# Study Notes: A Minibinder for the Polymerase Subunit PhaE

Target, bacterial poly(3-hydroxyalkanoate) polymerase subunit PhaE: MPKGPTTADAQVILQLYDLRREAEMRKARSWWFGSFWPQGVDDFMKVMNAVGTPENAWLRQVAGYWDMAAALAVQGAVNQELFLVPSFSGEMFTVFAKVRPFLKELREKIGNPELLANIETLINGSKKERERLKQFEVRLAARRKLMMEAAAAKAS

Starting binder, an 81-residue minibinder: SDEAEEAIEDFEAAFEMLAFDFEFGDDYLSDDQMLELLQFMISRAERLANDPDNDAELRERAASLIRSARRLYRRVRRRRQ

This is the structural model for those sequences.
Amino acid sequence: MPKGPTTADAQVILQLYDLRREAEMRKARSWWFGSFWPQGVDDFMKVMNAVGTPENAWLRQVAGYWDMAAALAVQGAVNQELFLVPSFSGEMFTVFAKVRPFLKELREKIGNPELLANIETLINGSKKERERLKQFEVRLAARRKLMMEAAAAKAS
Amino acid sequence: SDEAEEAIEDFEAAFEMLAFDFEFGDDYLSDDQMLELLQFMISRAERLANDPDNDAELRERAASLIRSARRLYRRVRRRRQ
Repeated sequence: MPKGPTTADAQVILQLYDLRREAEMRKARSWWFGSFWPQGVDDFMKVMNAVGTPENAWLRQVAGYWDMAAALAVQGAVNQELFLVPSFSGEMFTVFAKVRPFLKELREKIGNPELLANIETLINGSKKERERLKQFEVRLAARRKLMMEAAAAKAS
Repeated sequence: SDEAEEAIEDFEAAFEMLAFDFEFGDDYLSDDQMLELLQFMISRAERLANDPDNDAELRERAASLIRSARRLYRRVRRRRQ
């Protein structure tokens, strides 16, 4: 018998949302979504190998946050339907969309086949979420193209 | 042309992401960065809307995008204040 989300589920969601509001996490999110545009494994690894930089810490902080949060949903510790509401989990889709095109090669390069695996499991768990990811990928690519074109026009 | 069609499709998709970021994003882009991108998009869409070589349907899509982008531009400016 399926059951809807409970007040305990809402409490978990609110606590997860509060973690994103921590000052250093907000810097990490701003960088991830506004500045970090990896085009392949090499771009990702440049940041991953730059141990001691803020960008290295920010990379790990956001990716780790979302994969841990996704693990809770995968394991049934929080209601998945509530977790997947766009206003809560939209960032998870952006994180995954930025990395997914080279994720297999990245896992091999890092030697971690479990990298972002919980996010992947949750998104691949239904046709709806897979289609949502494809829409994110198209829109993200278009946004990146706009940003690059605008930057090029300004420089000239 | 195929290039004009691709351009308007790309601008439409980019606009949807900018609008989503405005409503639901936490500081992904500064307000100044968003205004810059919207202004660039409006400028390029105006070229598509005013090009007589583009068919009327494409020109109307560009005009519709311009209206939407200008509305978002004003909302971003108001929030910045």

The target site is built from helices. Its basic residues include Arg21, Arg26, Arg29, Arg139, Arg143, Lys145 and Lys154. Between and beside them lie apolar surfaces: Leu146, Met147, Ala150 and Ala153 in one stretch, Phe33 and Pro86 elsewhere. The starting binder covers this site with helix 1, the loop after it, and helix 2. Acidic binder residues face the target's basic ones, while Phe11, Ala14, Leu37, Phe40 and Met41 of the binder cover the target's Leu146.

Nothing described here has been made or tested in a laboratory; structures and binding outcomes alike are computed. Each variant is compared with the incumbent, the best design so far, and replaces it only if it does better.

1. Met17 lies on helix 1 of the binder. What does the replacement Met17Asn do? Result: the variant underperforms the incumbent in silico, so the starting design stays. Met17 packs on the target's Arg139, Leu140 and Arg143; the model gives Asn17 no reliable placement. A likely reason is that the shorter, polar Asn offers less apolar surface to Leu140.

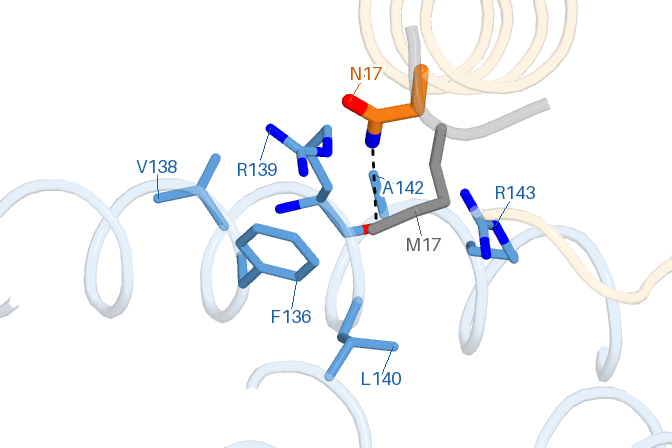
Close-up of Met17Asn, with the old side chain gray, the new one orange and target residues, including Arg139, Leu140 and Arg143, blue. Here and below, any dashes link polar atoms that lie close in one sampled model; only those that persist from model to model count as bonds in the text.

2. Three positions change together: Ala14Phe + Leu18Tyr on helix 1 and Leu37Thr on helix 2. How does the variant fare? Result: it is a poorer predicted binder, and the incumbent is kept. Ala14 packs on the target's Ala142 and Leu146, Leu37 on Leu146 and Met147, and Leu18 only grazes Leu146. None of the new side chains is placed reliably. Phe14 may be too bulky for a spot that holds Ala, but the trial cannot separate the three effects.

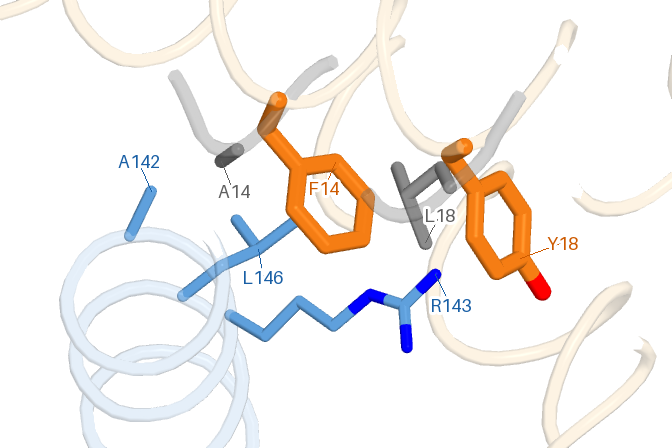
Close-up of Ala14Phe and Leu18Tyr, with the target's Ala142, Arg143 and Leu146.

3. Arg44 sits on helix 2. What follows from reversing its charge with Arg44Glu? Result: predicted affinity is lower, and the incumbent does not change. Arg44 makes only slight contact with the target's Ala153, and the position of Glu44 is uncertain. The contacts say little, though an acidic side chain near the target's Glu149 could plausibly be repelled.

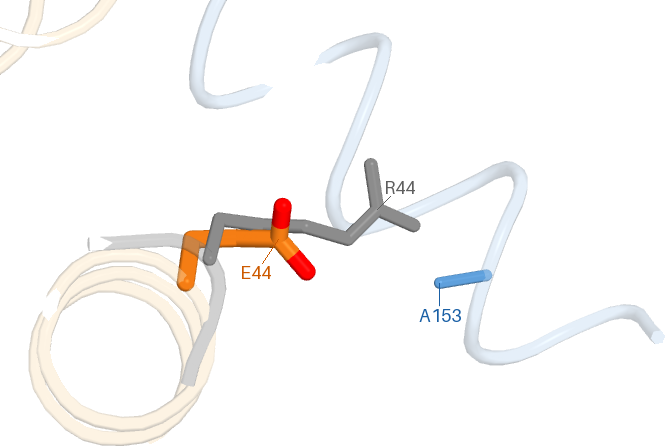
Close-up of Arg44Glu, with the target's Ala153.

4. Phe40 is on helix 2. What does Phe40Tyr, which adds a hydroxyl to the ring, change? Result: the variant outperforms the incumbent in silico and takes its place. Tyr40 keeps all the packing of Phe40, on the target's Leu146, Glu149, Ala150 and Ala153, and adds a hydrogen bond to Glu149. That extra polar contact, made without giving up the aromatic ring, probably helps.

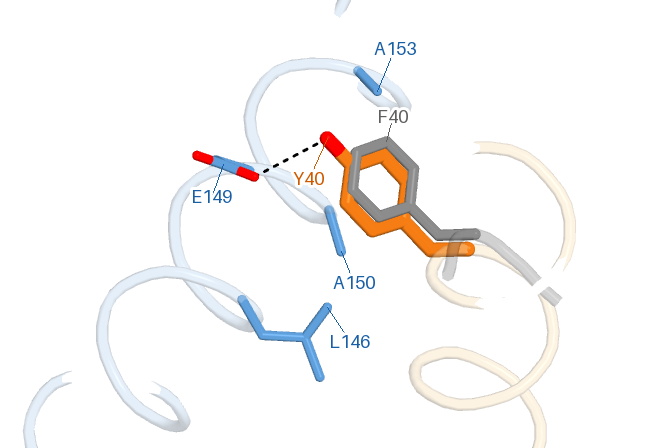
Close-up of Phe40Tyr, with the target's Leu146, Glu149, Ala150 and Ala153.

5. Next come Phe11Leu + Glu16Pro on helix 1 and Tyr28Lys in the loop. Is the combination better or worse? Result: it is predicted to bind more weakly, and the Tyr40 design remains the incumbent. Phe11 packs on the target's Leu146, Glu16 lightly touches Arg139, and Tyr28 packs on Phe33 and Glu91 with a hydrogen bond to Glu91. The new contacts are unresolved. Proline commonly disrupts helices, which may contribute, but no single replacement can be blamed.

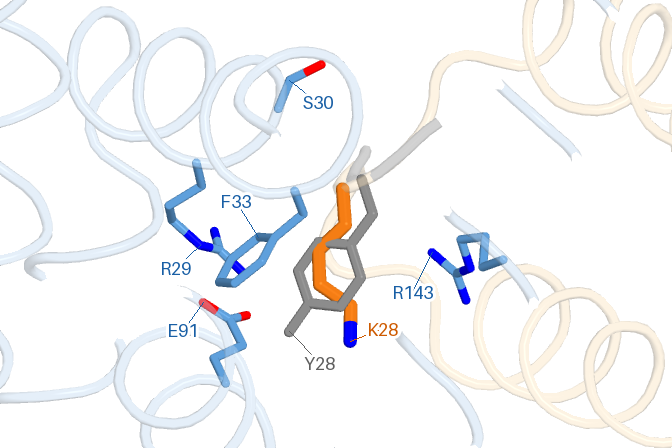
Close-up of Tyr28Lys, with target residues including Arg29, Phe33 and Glu91.

6. Leu29Trp in the loop is paired with Tyr40Ile on helix 2. Where does this leave predicted binding? Result: far behind the incumbent, which is retained. Leu29 packs on the target's Arg143; Tyr40 packs on Leu146, Glu149, Ala150 and Ala153 and hydrogen-bonds to Glu149. Ile40 has neither a ring nor a hydroxyl, a plausible part of the loss, although Trp29 may share in it.

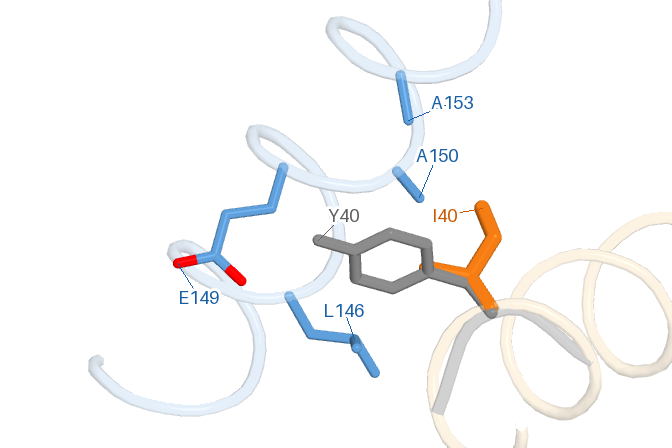
Close-up of Tyr40Ile, laid onto the earlier design's pose, with the target's Leu146, Glu149, Ala150 and Ala153.

7. Met41 neighbors Tyr40 on helix 2. How well does Met41His serve there? Result: this variant is a far poorer predicted binder, and the incumbent holds. Met41 packs on the target's Leu146, whereas no dependable pose emerges for His41. The more polar His is probably a weaker match for an apolar Leu.

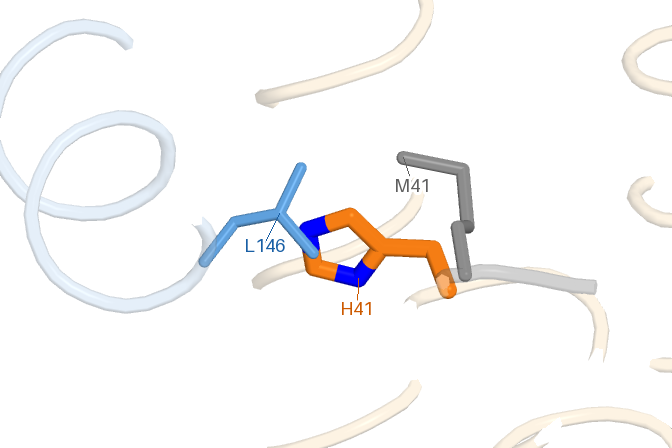
Close-up of Met41His, laid onto the earlier design's pose, with the target's Leu146.

8. Met17Asn returns on helix 1, now alongside Tyr40Glu on helix 2. What is the outcome? Result: predicted affinity is far lower, and neither replacement is carried forward. Met17 packs on the target's Arg139, Leu140 and Arg143, while Tyr40 covers Leu146, Ala150 and Ala153 and bonds to Glu149. Glu40 would bring a negative charge toward Glu149, likely an unfavorable pairing, but the two changes are not separated here.

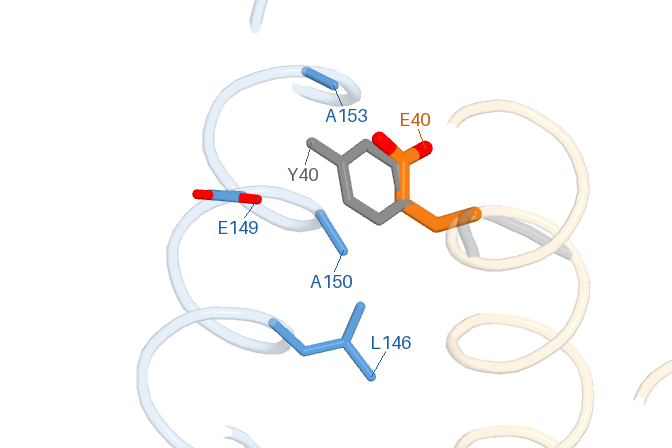
Close-up of Tyr40Glu, laid onto the earlier design's pose, with the target's Leu146, Glu149, Ala150 and Ala153.

9. Position 41 is tried again, this time with Met41Leu. Does one apolar side chain serve as well as another? Result: the variant is predicted to bind far more tightly and becomes the incumbent. Both Met41 and Leu41 pack on the target's Leu146, so the direct contact does not explain the gain. Elsewhere, the binder's Met17 and Phe20 now pack on Phe136 and Leu18 on Arg143, while Tyr40 loses Ala153. A better overall fit is possible, but remains an inference.

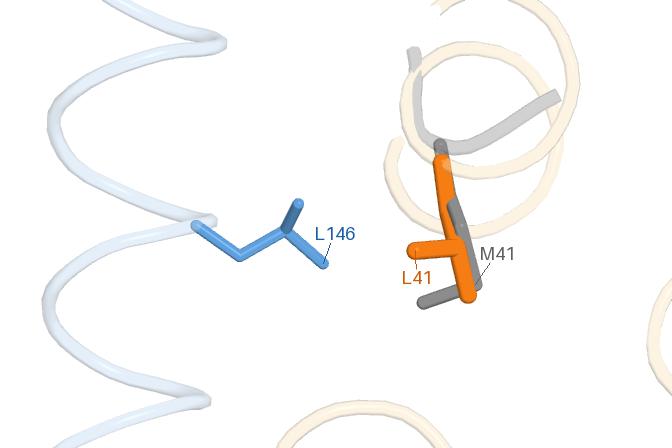
Close-up of Met41Leu, with the target's Leu146.

10. Phe24Tyr near the end of helix 1, Tyr28Ala in the loop and Glu46Gln on helix 2 are made together. What happens? Result: the trio is a better predicted binder, and all three replacements are carried forward. Phe24 packs on the target's Ser87; Tyr24 also reaches Pro86. Ala28 gives up Glu91 but keeps its packing on Phe33 and its backbone hydrogen bond to Ser30. Position 46 has no steady target contact before or after. In the loop, Gly25 and Asp26 gain backbone hydrogen bonds to Arg29 and Arg26, while Asp27 loses its salt bridge with Arg26. The credit cannot be divided.

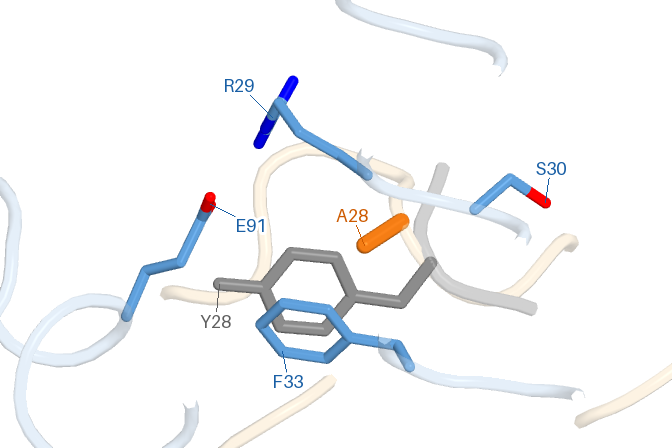
Close-up of Tyr28Ala, with the target's Arg29, Ser30, Phe33 and Glu91.

11. Phe11Asn + Ala14Lys on helix 1 join Tyr40Arg on helix 2. Do these polar side chains suit the site? Result: the variant underperforms by a wide margin in silico, leaving the incumbent in place. All three original residues pack on the target's Leu146, with Ala14 also on Ala142 and Tyr40 also on Glu149 and Ala150. The new poses are unclear. Replacing three apolar or aromatic contacts around Leu146 with polar groups probably costs binding, though the shares are unknown.

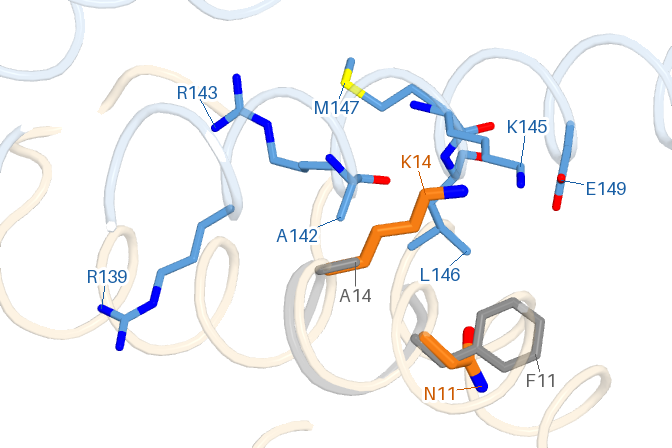
Close-up of Ala14Lys and Phe11Asn, laid onto the earlier design's pose, with target residues including Ala142, Lys145 and Leu146.

12. Tyr24Met on helix 1 is combined with Leu41Ala on helix 2. How does the pair compare? Result: it is a much poorer predicted binder, and Tyr24 and Leu41 both stay. Tyr24 packs on the target's Pro86 and Ser87, Leu41 on Leu146. Ala41 is too small to offer the same apolar surface, a likely contributor, but the loss of the Tyr24 ring may matter too.

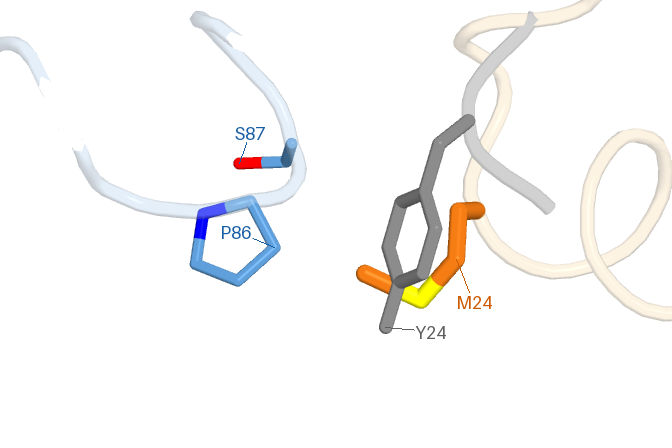
Close-up of Tyr24Met, with the target's Pro86 and Ser87.

13. Asp26 is a loop residue. What does the neutral replacement Asp26Gln do? Result: predicted affinity drops, and the incumbent stands. Asp26 forms salt bridges with the target's Arg21, Arg26 and Arg29 and packs on Tyr17; Gln26 only brushes Arg29 and Glu91. The binder's Asp27 picks up salt bridges with Arg26 and Arg29, apparently only partial compensation for the lost charge.

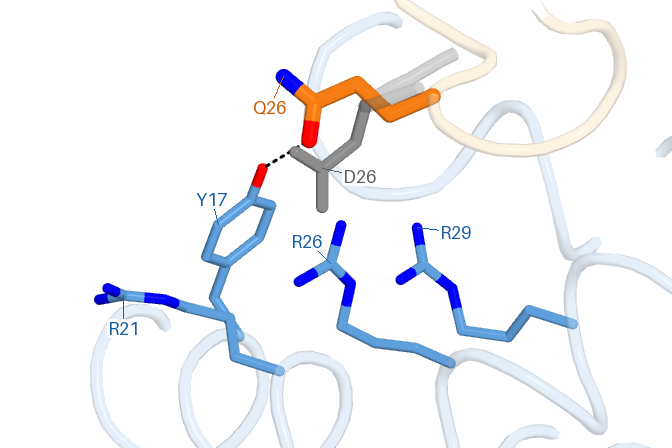
Close-up of Asp26Gln, with the target's Tyr17, Arg21, Arg26 and Arg29.

14. Ala14Gln + Tyr24Asp on helix 1 are made with Arg44Lys on helix 2. What is the combined effect? Result: the variant is predicted to bind far more weakly, so none of the three is kept. Ala14 packs on the target's Ala142 and Leu146, Tyr24 on Pro86 and Ser87, and Arg44 now has a salt bridge with Glu149. Lys44 preserves the positive charge, so the larger losses may lie at the other two positions, but this is not isolated.

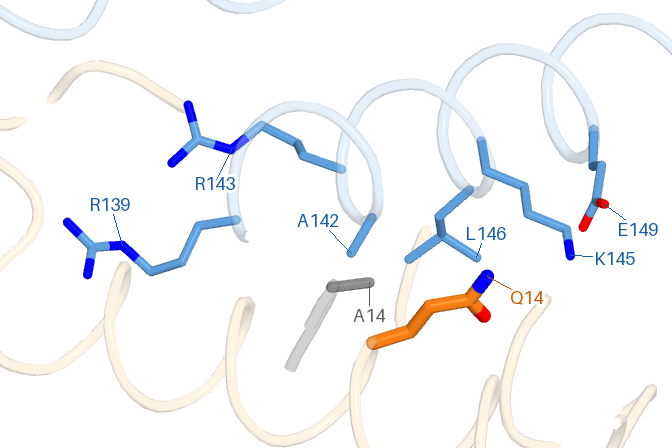
Close-up of Ala14Gln, with target residues including Ala142, Lys145 and Leu146.

15. Asp10Ser on helix 1 is paired with Gln33Leu on helix 2. Is giving up an acidic residue costly? Result: the variant outperforms the incumbent in silico and replaces it. Asp10 has a salt bridge with the target's Lys145; Ser10 touches Lys145 and Ala142 only faintly. Leu33, where Gln33 had no steady contact, lightly meets Gly34 and Met147. The binder's Leu29 also gains packing on Phe33. These modest contacts do not fully explain the gain, nor show which replacement brings it.

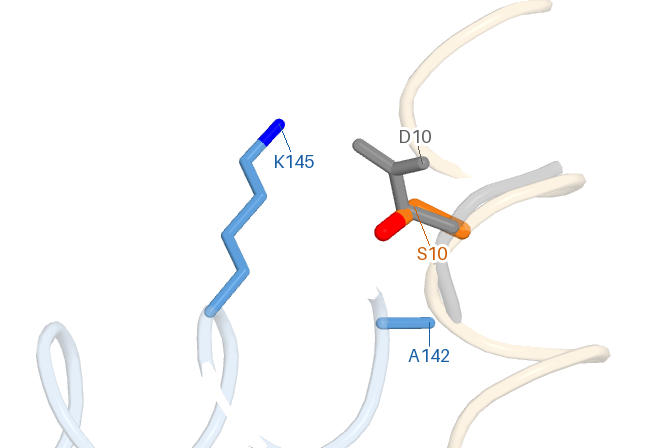
Close-up of Asp10Ser, with the target's Ala142 and Lys145.

16. Glu16Asn on helix 1 accompanies Tyr40Leu on helix 2. Can an apolar, non-aromatic side chain stand in at position 40? Result: the pair is a far poorer predicted binder, and the incumbent is unchanged. Glu16 packs on the target's Arg139, and Tyr40 on Leu146, Glu149 and Ala150. Leu40 lacks the aromatic ring, and Asn16 lacks the negative charge that suits Arg139; either could contribute.

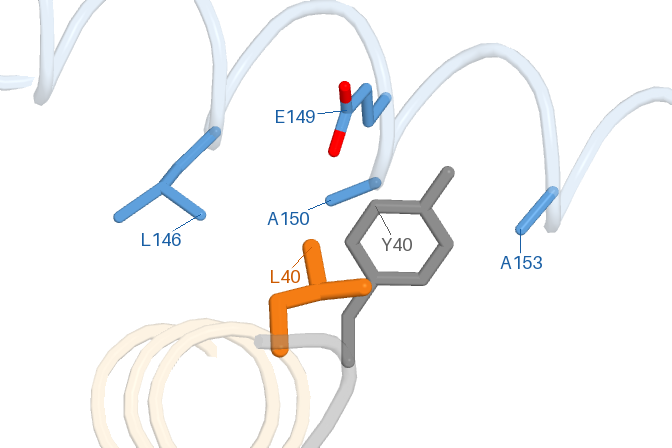
Close-up of Tyr40Leu, with the target's Leu146, Glu149, Ala150 and Ala153.

17. Asp21 is on helix 1. What if it becomes aromatic, as Asp21Phe? Result: the variant is predicted to bind more weakly, and the incumbent remains. Asp21 has a salt bridge with the target's Arg143; Phe21 instead packs on Phe33 and Thr94. Around it, the binder's Phe20 and Tyr24 lose Pro86, and Leu29 loses Phe33. The new apolar contacts probably do not repay the lost charge pairing and neighboring packing.

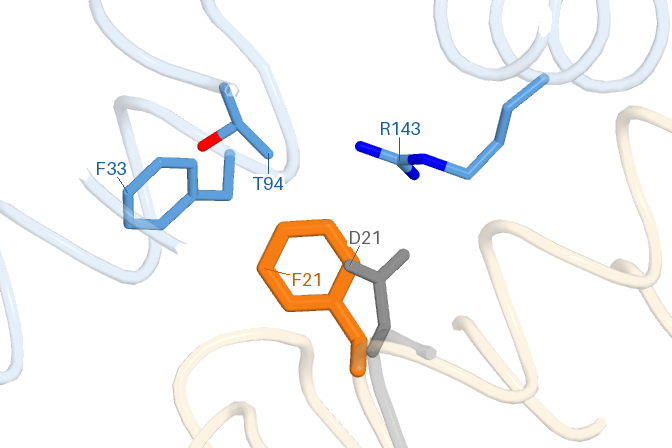
Close-up of Asp21Phe, with the target's Phe33, Thr94 and Arg143.

The best design overall is the one from trial 15, carrying Asp10Ser, Phe24Tyr, Tyr28Ala, Gln33Leu, Phe40Tyr, Met41Leu and Glu46Gln. It is a far better predicted binder than the start.

Final binder: SDEAEEAIESFEAAFEMLAFDFEYGDDALSDDLMLELLQYLISRAQRLANDPDNDAELRERAASLIRSARRLYRRVRRRRQ

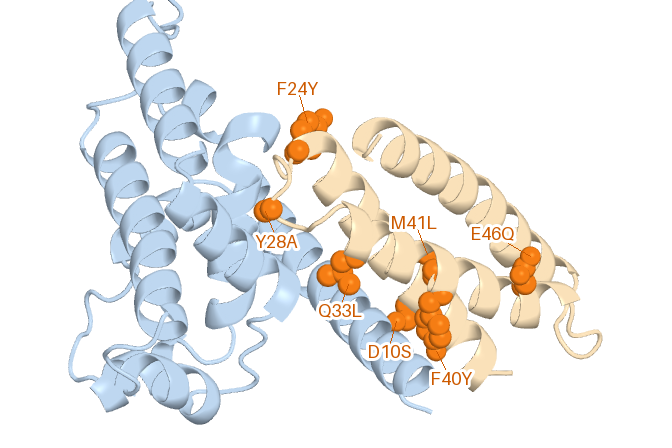
The whole final complex, target pale blue and binder pale orange, with the side chains that differ from the start as orange spheres.

## What this target wants from a binder

The predictions favor an apolar helix 2 face against the target's Leu146. Position 41 gives the clearest lesson: Leu is preferred to Met, His alone does badly, and Ala fails in a pair. At position 40, Tyr improves on Phe. Ile, Leu, Glu and Arg all accompany losses there, though always beside other replacements. Aromaticity seems to matter more surely than the hydrogen bond to Glu149, which is absent from the final contacts.

On helix 1, the predictions favor Met17 over Asn. They also suggest keeping Phe11, a small Ala14 and an aromatic residue at position 24, but the evidence for these comes from combined changes.

Charge should match locally. Asp26 suits the target's arginine cluster, Asp21 suits Arg143, and Arg44 is preferred to Glu near Glu149. Yet not every salt bridge is essential: Asp10 is given up in a variant that improves. The predictions therefore advise against polar side chains facing Leu146, against neutralizing Asp26 or Asp21, and against placing acidic groups near Glu149.